Target, the ethanolamine utilization protein EutQ from Alphaproteobacteria: MTKTTPARVVPFDQLDFAPRFDYGHMAKVTEVIGGGDGSLLGTGFGRFENAEIPWTVKYDEVLLVLEGEVTVRTAEGDLTAAPRDCIWLPNGTELTYIAESALVFYAIQPTNWAEE

Starting antibody Fv: VH: QVQLQESGPGLVKPSETLSLTCTVSGGSVSRRLVDWGWIRQPPGKGLEWIGSIFALDTTDYNPSLKSRVTISVDTSKNQFSLKMNSMTAADTAVYYCARSLEPKNPHGLFGPITAFAYWGQGTLVTVSS VL: QSALTQPPSVSGAPGQRVAISCTGSSANVGKGTAVHWYQQLPRTAPKLLIYGDDKRPSGVPDRFSGSQSGTSASLVITGLQPEDEADYFCQSTEPSLKAVVFGTGTKVTVL

In silico complex, binder last:
Amino acid sequence: MTKTTPARVVPFDQLDFAPRFDYGHMAKVTEVIGGGDGSLLGTGFGRFENAEIPWTVKYDEVLLVLEGEVTVRTAEGDLTAAPRDCIWLPNGTELTYIAESALVFYAIQPTNWAEE
Amino acid sequence: QVQLQESGPGLVKPSETLSLTCTVSGGSVSRRLVDWGWIRQPPGKGLEWIGSIFALDTTDYNPSLKSRVTISVDTSKNQFSLKMNSMTAADTAVYYCARSLEPKNPHGLFGPITAFAYWGQGTLVTVSS
Amino acid sequence: QSALTQPPSVSGAPGQRVAISCTGSSANVGKGTAVHWYQQLPRTAPKLLIYGDDKRPSGVPDRFSGSQSGTSASLVITGLQPEDEADYFCQSTEPSLKAVVFGTGTKVTVL
């Protein structure tokens, strides 16, 4: 239904980070491309501050660390990533996002995972 | 629109198991970005969260009750249920089922909002010999 | 598990302002999890009043407002009306326990 938006630059400095639901003091998120663009690829940036966020991913997820350090704690151990590292998180992974101060780019598929 | 209604026994004997069911109407129990929760309130006292199920597959429980609580979903009946073992007089309370607020623009990383926007009427469960 | 601390009661005359505190710890409110508020009229189920620290659901009058700072949150009722006489509960989460935590509750009496 949603038509694909045209190719464009999305300038980082014009993005508005917003508190993410219950974890708004630990995480602010801004979308780059998602369902509103007619895409099943969902992307954006996340800024973590003193974060400890439990979650079970409902999509395939890749995190690219841009600033700081991110640890993803799983039942099988901790996955720690520094800037320029990527973390692969397949759908169904039970995890905790842990970071003192970090900026990440995320990509998820499908971005419409919450729609029924 | 969404309506919740608790059903189950009002009287349970000590050491027995409580089973309550919440019937959902005007919406689907299969909605992925909401918590389906059970909260209780002893007469004249405050609210205590028992547990919740999220996205049909992720359950969390009050640590003080976790050893004797199970929450489950029956999508074919549009219901979710509470089972609590080993009931005592201290478990006498009004039991509520509830659904969390569904966030707008849920795309991207993690949700949900754990604010309970829809509540059943509550059912009094008395534990007495 | 610890509850969030609220005063047992507050009171005010019609038209006055009352405030209800909700004090948590570094493991919950101070960790940065959102605070929600509920109004419970006598013999009724709780009703969501404020979510996400300061947001009002549709139908909640603007005389109700919320805020959060540090390990505490506050619900303010301005222009107090007789129908505001109720119990009020705050709620947050404790992420390390994956647990929802309610406050102890505050009875508001309109004089």

The site combines a loop carrying R20, F21, D22, Y23 and H25, strand residues including I53, W55, Y97 and Y106, and flanking patches around K58 and W113. Binder residues take H: or L: for the heavy or light chain, numbered sequentially along each, while target residues have no prefix. All structures and binding effects here are computed from a model's assessment of the interface, and none is measured. Each variant is compared with the template, the leading design at that point.

## Variant 1: H:R32->K, H:T114->S

In CDR-H1, H:R32 hydrogen bonds to the backbone of W113. In CDR-H3, H:T114 lies against D22 and bonds to it through both backbone and side chain.

Predicted binding is essentially unchanged, so the template stays. The lysine only grazes W113, A114 and E116. Serine loses some packing but keeps the bonds to D22, which suggests that threonine's hydroxyl matters more than its methyl.

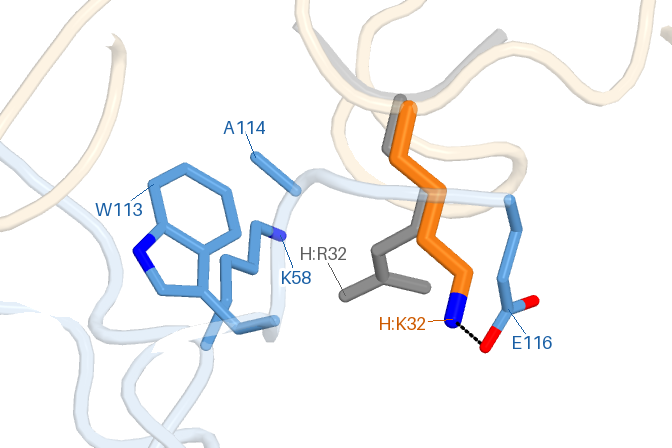
H:R32->K near W113, A114 and E116, with the old side chain gray, the new one orange and target residues blue. These views use one predicted model apiece and draw its polar contacts as dashes; the text counts only contacts that most of the models share.

## Variant 2: H:R32->K, H:N105->K

The same substitution at H:R32, the W113 backbone partner, is now paired with one at H:N105, a CDR-H3 residue that just brushes R20 and F21.

Predicted binding is improved, and both lysines enter the template. H:K32 rests against W113 and A114, H:K105 makes no lasting contact, and the H:G108 backbone gains a hydrogen bond to Y59. CDR-H3 may be settling differently, though neither substitution is tested alone.

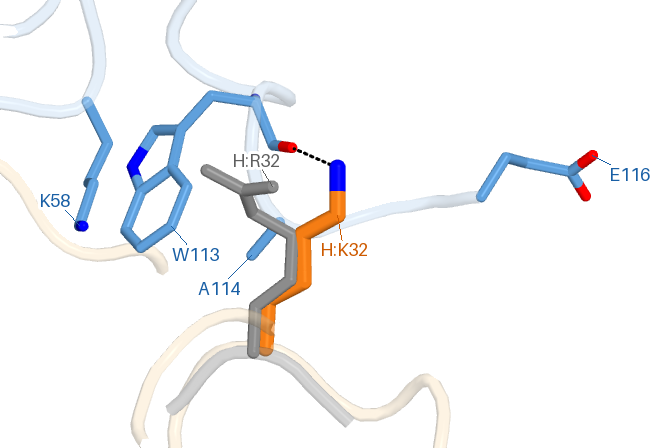
H:R32->K with K58, W113, A114 and E116.

## Variant 3: H:K32->R, H:H107->G, L:K31->R

H:K32 leans on W113 and A114, and H:H107 in CDR-H3 hydrogen bonds to R20. L:K31 in CDR-L1 touches M26 and forms a salt bridge with E52.

This set leaves predicted binding about the same and is not kept. H:R32 regains the W113 backbone bond, the H:G107 backbone also bonds to W113, and H:G108 switches from Y59 to R20. L:R31 retains lysine's partners and adds the N50 backbone. These look like exchanges among comparable polar contacts.

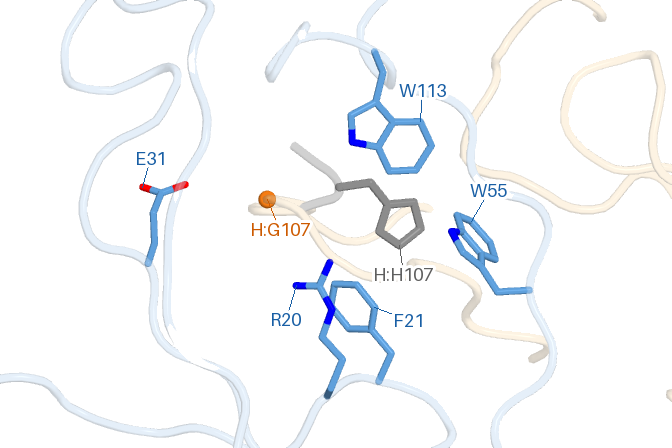
H:H107->G with R20, F21, E31 and W113.

## Variant 4: H:F54->Y, H:G108->Q

H:F54 in CDR-H2 sits against W55 and K58, while H:G108 bonds to Y59 through its backbone.

There is no real change in predicted binding, and the template stands. Tyrosine keeps W55 and trades K58 for W113. Glutamine gives up Y59, hydrogen bonds to E31 and touches I108. There is apparently room for both larger side chains, without a net benefit.

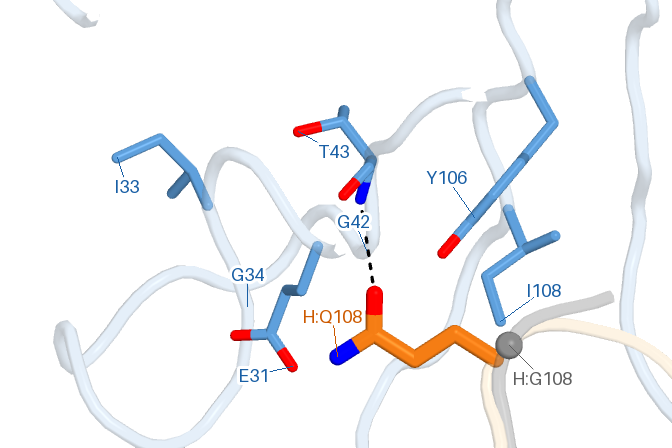
H:G108->Q with E31, Y106 and I108.

## Variant 5: H:K32->G, H:H107->G

Two side chains are removed: that of H:K32, which covers W113 and A114, and that of H:H107, a partner of R20.

The pair is predicted to diminish binding and is dropped. CDR-H3 rearranges its bonds as in variant 3, but H:G32 loses hold of the target. The missing side chain at H:32 is the likely cost, although variant 3 also has L:K31->R, so the comparison is imperfect.

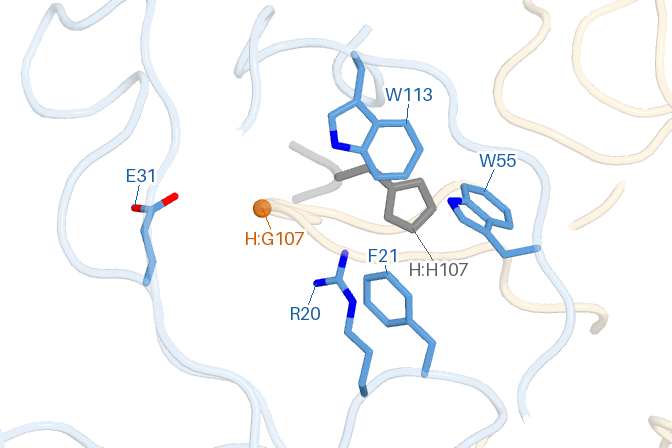
H:H107->G with R20, W55 and W113.

## Variant 6: H:K32->Y, H:P112->W

Aromatic rings replace H:K32, next to W113 and A114, and H:P112, which meets W55 from CDR-H3.

Predicted binding is reduced, so neither is kept. Both rings touch only what their predecessors did. The CDR-H3 backbone swaps its Y59 bond for bonds to W113 and R20, while H:A55 and H:T58 lose K58. The added bulk may push CDR-H2 away from that lysine.

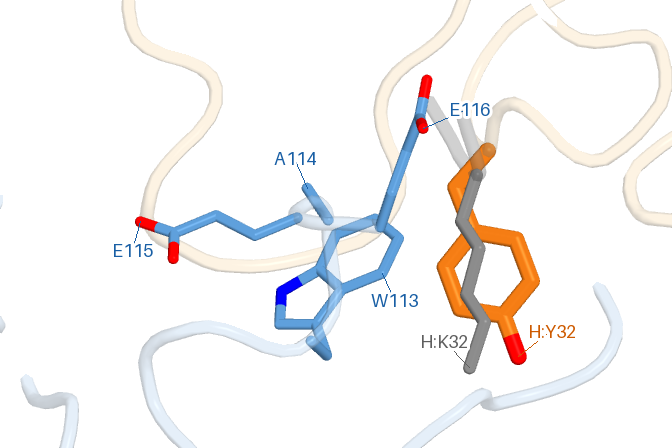
H:K32->Y with W113, A114, E115 and E116.

## Variant 7: H:F110->L, L:T33->L, L:D53->N

H:F110 in CDR-H3 fills a pocket lined by R20, Y23, A27, F48, I53, W55 and Y97, and its backbone bonds to R20. L:T33 in CDR-L1 touches Y23, and L:D53 in CDR-L2 hydrogen bonds to H25.

Together these are predicted to diminish binding, and the template is retained. H:L110 reaches only R20 and W55, L:L33 still meets Y23, and L:N53 loses the H25 bond. An underfilled aromatic pocket is the likeliest cause, with H25 possibly contributing.

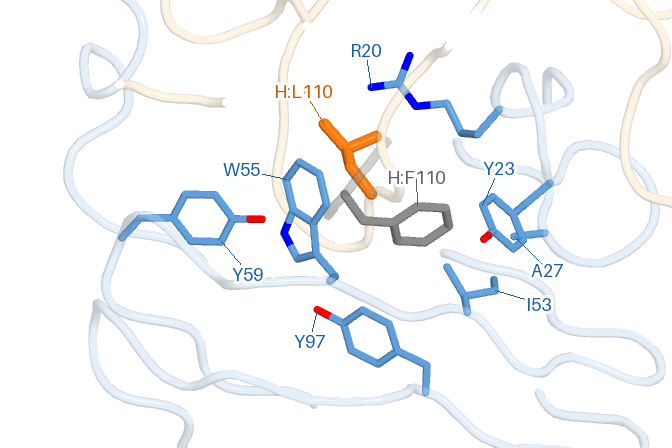
H:F110->L with R20, Y23, I53, W55 and Y97.

## Variant 8: L:T93->L

L:T93 in CDR-L3 makes only glancing contact with D22.

Leucine here is predicted to boost binding and joins the template. It nestles against D22 and Y23, while H:T114 loses its packing with D22. The longer, nonpolar side chain probably fills space by the Y23 ring that threonine cannot reach.

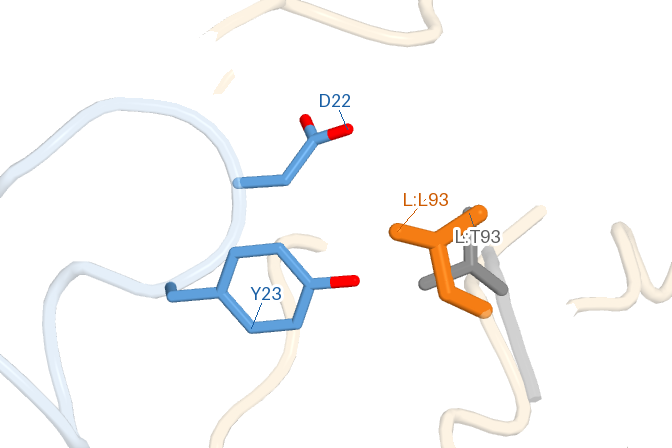
L:T93->L with D22 and Y23.

## Variant 9: H:L109->Y, H:I113->L

Within CDR-H3, H:L109 touches Y106 and bonds to Y59 through its backbone, and H:I113 lies on F21.

Predicted binding is effectively unchanged, so the pair is not adopted. Tyrosine spreads onto Y59 and I108, leucine keeps F21, and H:P112 gains a backbone bond to D22 and contact with W55. However, H:F110 trades Y23 for V29, a shift that may offset those additions.

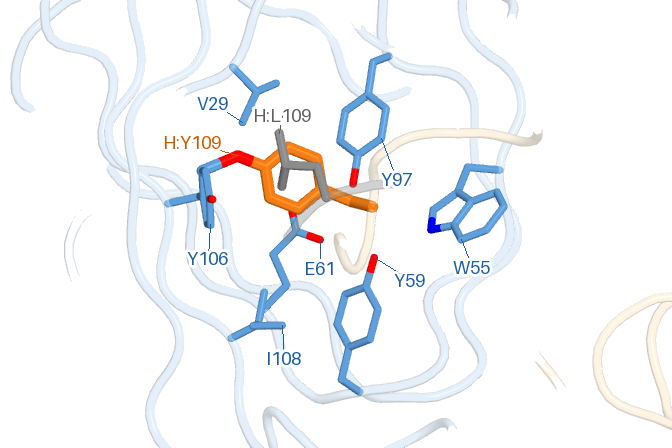
H:L109->Y with Y59, Y106 and I108.

## Variant 10: H:K32->W, H:F54->M

H:K32 contacts W113 and A114, and in the current template H:F54 spans W55, K58 and W113.

With these two, predicted binding is reduced and the template stays. Tryptophan adds K58 to lysine's partners, but methionine holds only W55. A flexible chain may cover this patch less well than a flat ring. The tryptophan could also be responsible, since variant 6 likewise has an aromatic at H:32.

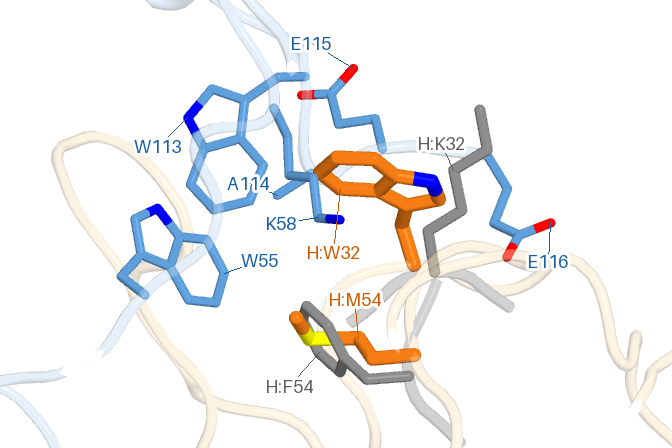
H:K32->W and H:F54->M with W55, K58, W113 and A114.

## Variant 11: H:G111->P, H:P112->Q

These CDR-H3 neighbors now only skim F21 and W55, with H:P112 also close to D22.

Moving the proline back one position improves predicted binding, and both substitutions carry forward. H:P111 sits against F21 and W55, while H:Q112 touches W55 and pairs its backbone with that of D22. H:F110 gains F48 but loses its bond to R20. Proline plausibly stiffens the loop and offers the aromatics a nonpolar surface, though its share cannot be separated from glutamine's.

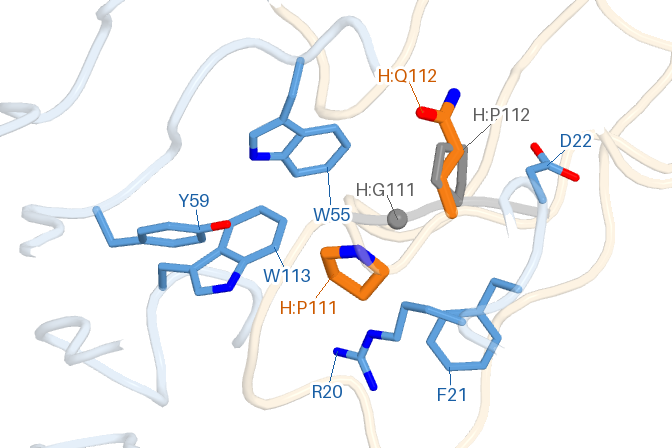
H:G111->P and H:P112->Q with F21, D22 and W55.

## Variant 12: H:D60->N, L:T33->Y, L:V100->I

L:T33 touches Y23. Neither H:D60 in CDR-H2 nor L:V100 in CDR-L3 has a consistent target partner.

The combination is predicted to boost binding and becomes the template. L:Y33 lies across Y23 and M26 and hydrogen bonds to the E52 backbone, and H:P106 gains a backbone bond to R20. The other two positions remain out of contact. Tyrosine, a ring with a polar tip, is the likeliest contributor, but indirect effects are possible.

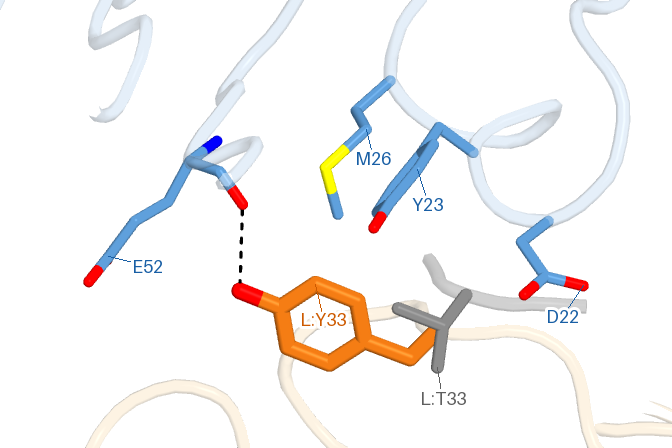
L:T33->Y with Y23, M26 and E52.

## Variant 13: H:K104->Q

H:K104 in CDR-H3 has only marginal contact with F21.

Removing its charge leaves predicted binding virtually unchanged, and lysine stays. Glutamine is just as peripheral, so this side chain probably contributes little.

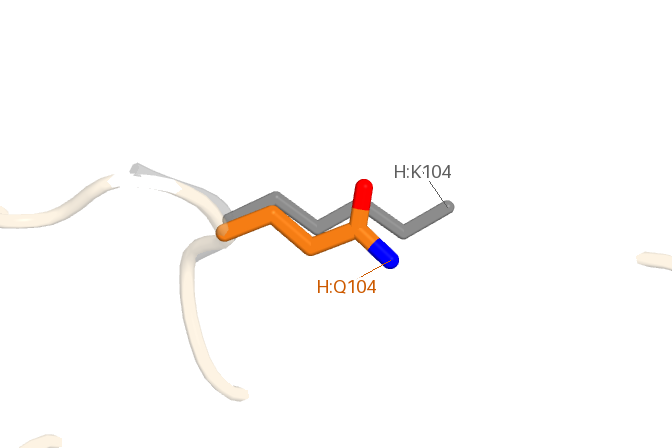
H:K104->Q, with no target residue near enough to draw.

## Variant 14: H:P106->E

H:P106 in CDR-H3 hydrogen bonds to R20 through its backbone.

Glutamate is predicted to diminish binding and is discarded. It forms a salt bridge with R20 and touches F21, but it also lands near the negatively charged E31, and the H:H107 backbone switches from R20 to W113. Repulsion and the loss of proline's rigidity may outweigh the new ion pair.

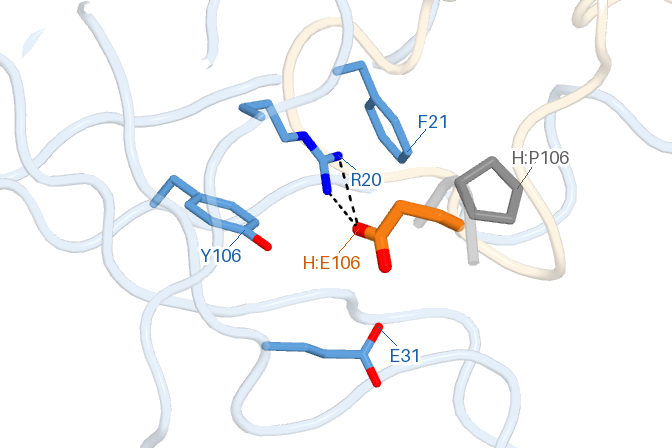
H:P106->E with R20, F21 and E31.

## Variant 15: H:T58->R, H:F110->K

H:T58 in CDR-H2 hydrogen bonds to K58, and H:F110 occupies the pocket bounded by Y23, F48, I53, W55 and Y97.

Predicted binding is sharply reduced, so the template is kept. H:K110 bonds to Y23 and the P54 backbone and touches W55, but abandons the rest of the pocket. H:R58 pairs with E94, while H:F54 and H:D57 lose K58, which H:L56 picks up. A charge probably suits the largely nonpolar pocket poorly, and the broken H:D57 salt bridge may add to the cost.

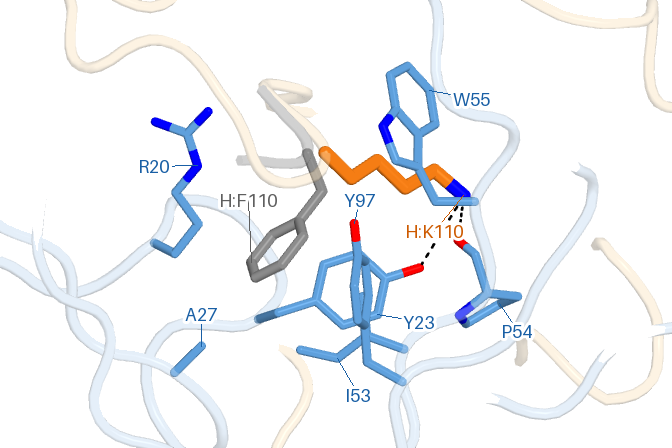
H:F110->K with Y23, I53, P54, W55 and Y97.

## Variant 16: H:F54->L, H:G108->S, L:L93->V

H:F54 rests on W55 and K58, and L:L93 on Y23. H:G108 makes faint contact with R20, Y59, Y106 and I108.

This trio is predicted to diminish binding greatly and is not kept. H:L54 retains only W55, and L:V93 falls short of the target. H:S108 bonds to R20 and Y106, but H:P106 and H:H107 lose their backbone bonds to R20. The losses probably compound, with valine's short reach echoing threonine's before variant 8.

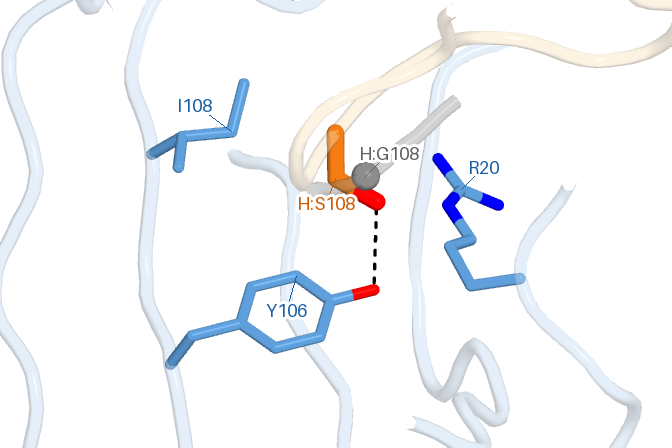
H:G108->S with R20, Y106 and I108.

## The resulting design

The best design overall is variant 12: VH: QVQLQESGPGLVKPSETLSLTCTVSGGSVSRKLVDWGWIRQPPGKGLEWIGSIFALDTTNYNPSLKSRVTISVDTSKNQFSLKMNSMTAADTAVYYCARSLEPKKPHGLFPQITAFAYWGQGTLVTVSS VL: QSALTQPPSVSGAPGQRVAISCTGSSANVGKGYAVHWYQQLPRTAPKLLIYGDDKRPSGVPDRFSGSQSGTSASLVITGLQPEDEADYFCQSLEPSLKAIVFGTGTKVTVL

It carries H:R32->K, H:D60->N, H:N105->K, H:G111->P, H:P112->Q, L:T33->Y, L:T93->L and L:V100->I. Predicted binding is greatly improved over the start, and the interface is modeled with confidence.

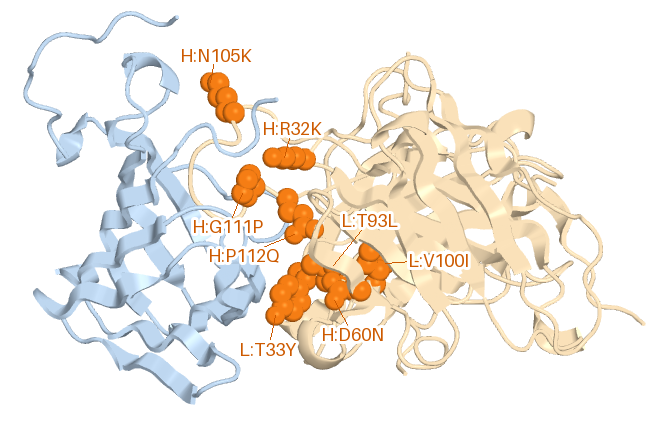
The whole final complex, with the target pale blue, the binder pale orange and side chains that differ from the start as orange spheres.

## What EutQ wants from a binder

The predictions favor a CDR-H3 that seats phenylalanine at H:110 in the aromatic pocket and presents its backbone to R20 and D22. Around it, they favor prolines at H:106 and H:111, glutamine at H:112, a hydrophobic residue at H:113 against F21, and a small hydroxyl side chain at H:114 for D22.

The light chain does best when it covers Y23, with leucine at L:93 and tyrosine at L:33, and keeps L:D53 for H25. At the other edge, the favored arrangement is an aromatic at H:54 against W55, H:D57 and H:T58 engaging K58, and a long basic side chain at H:32 beside W113.

Avoid glutamate at H:106, where a salt bridge comes with lower predicted binding. With less certainty, since each is tested alongside other substitutions, avoid leucine or lysine at H:110, aliphatic residues at H:54, glycine or large aromatics at H:32, tryptophan at H:112 and valine at L:93.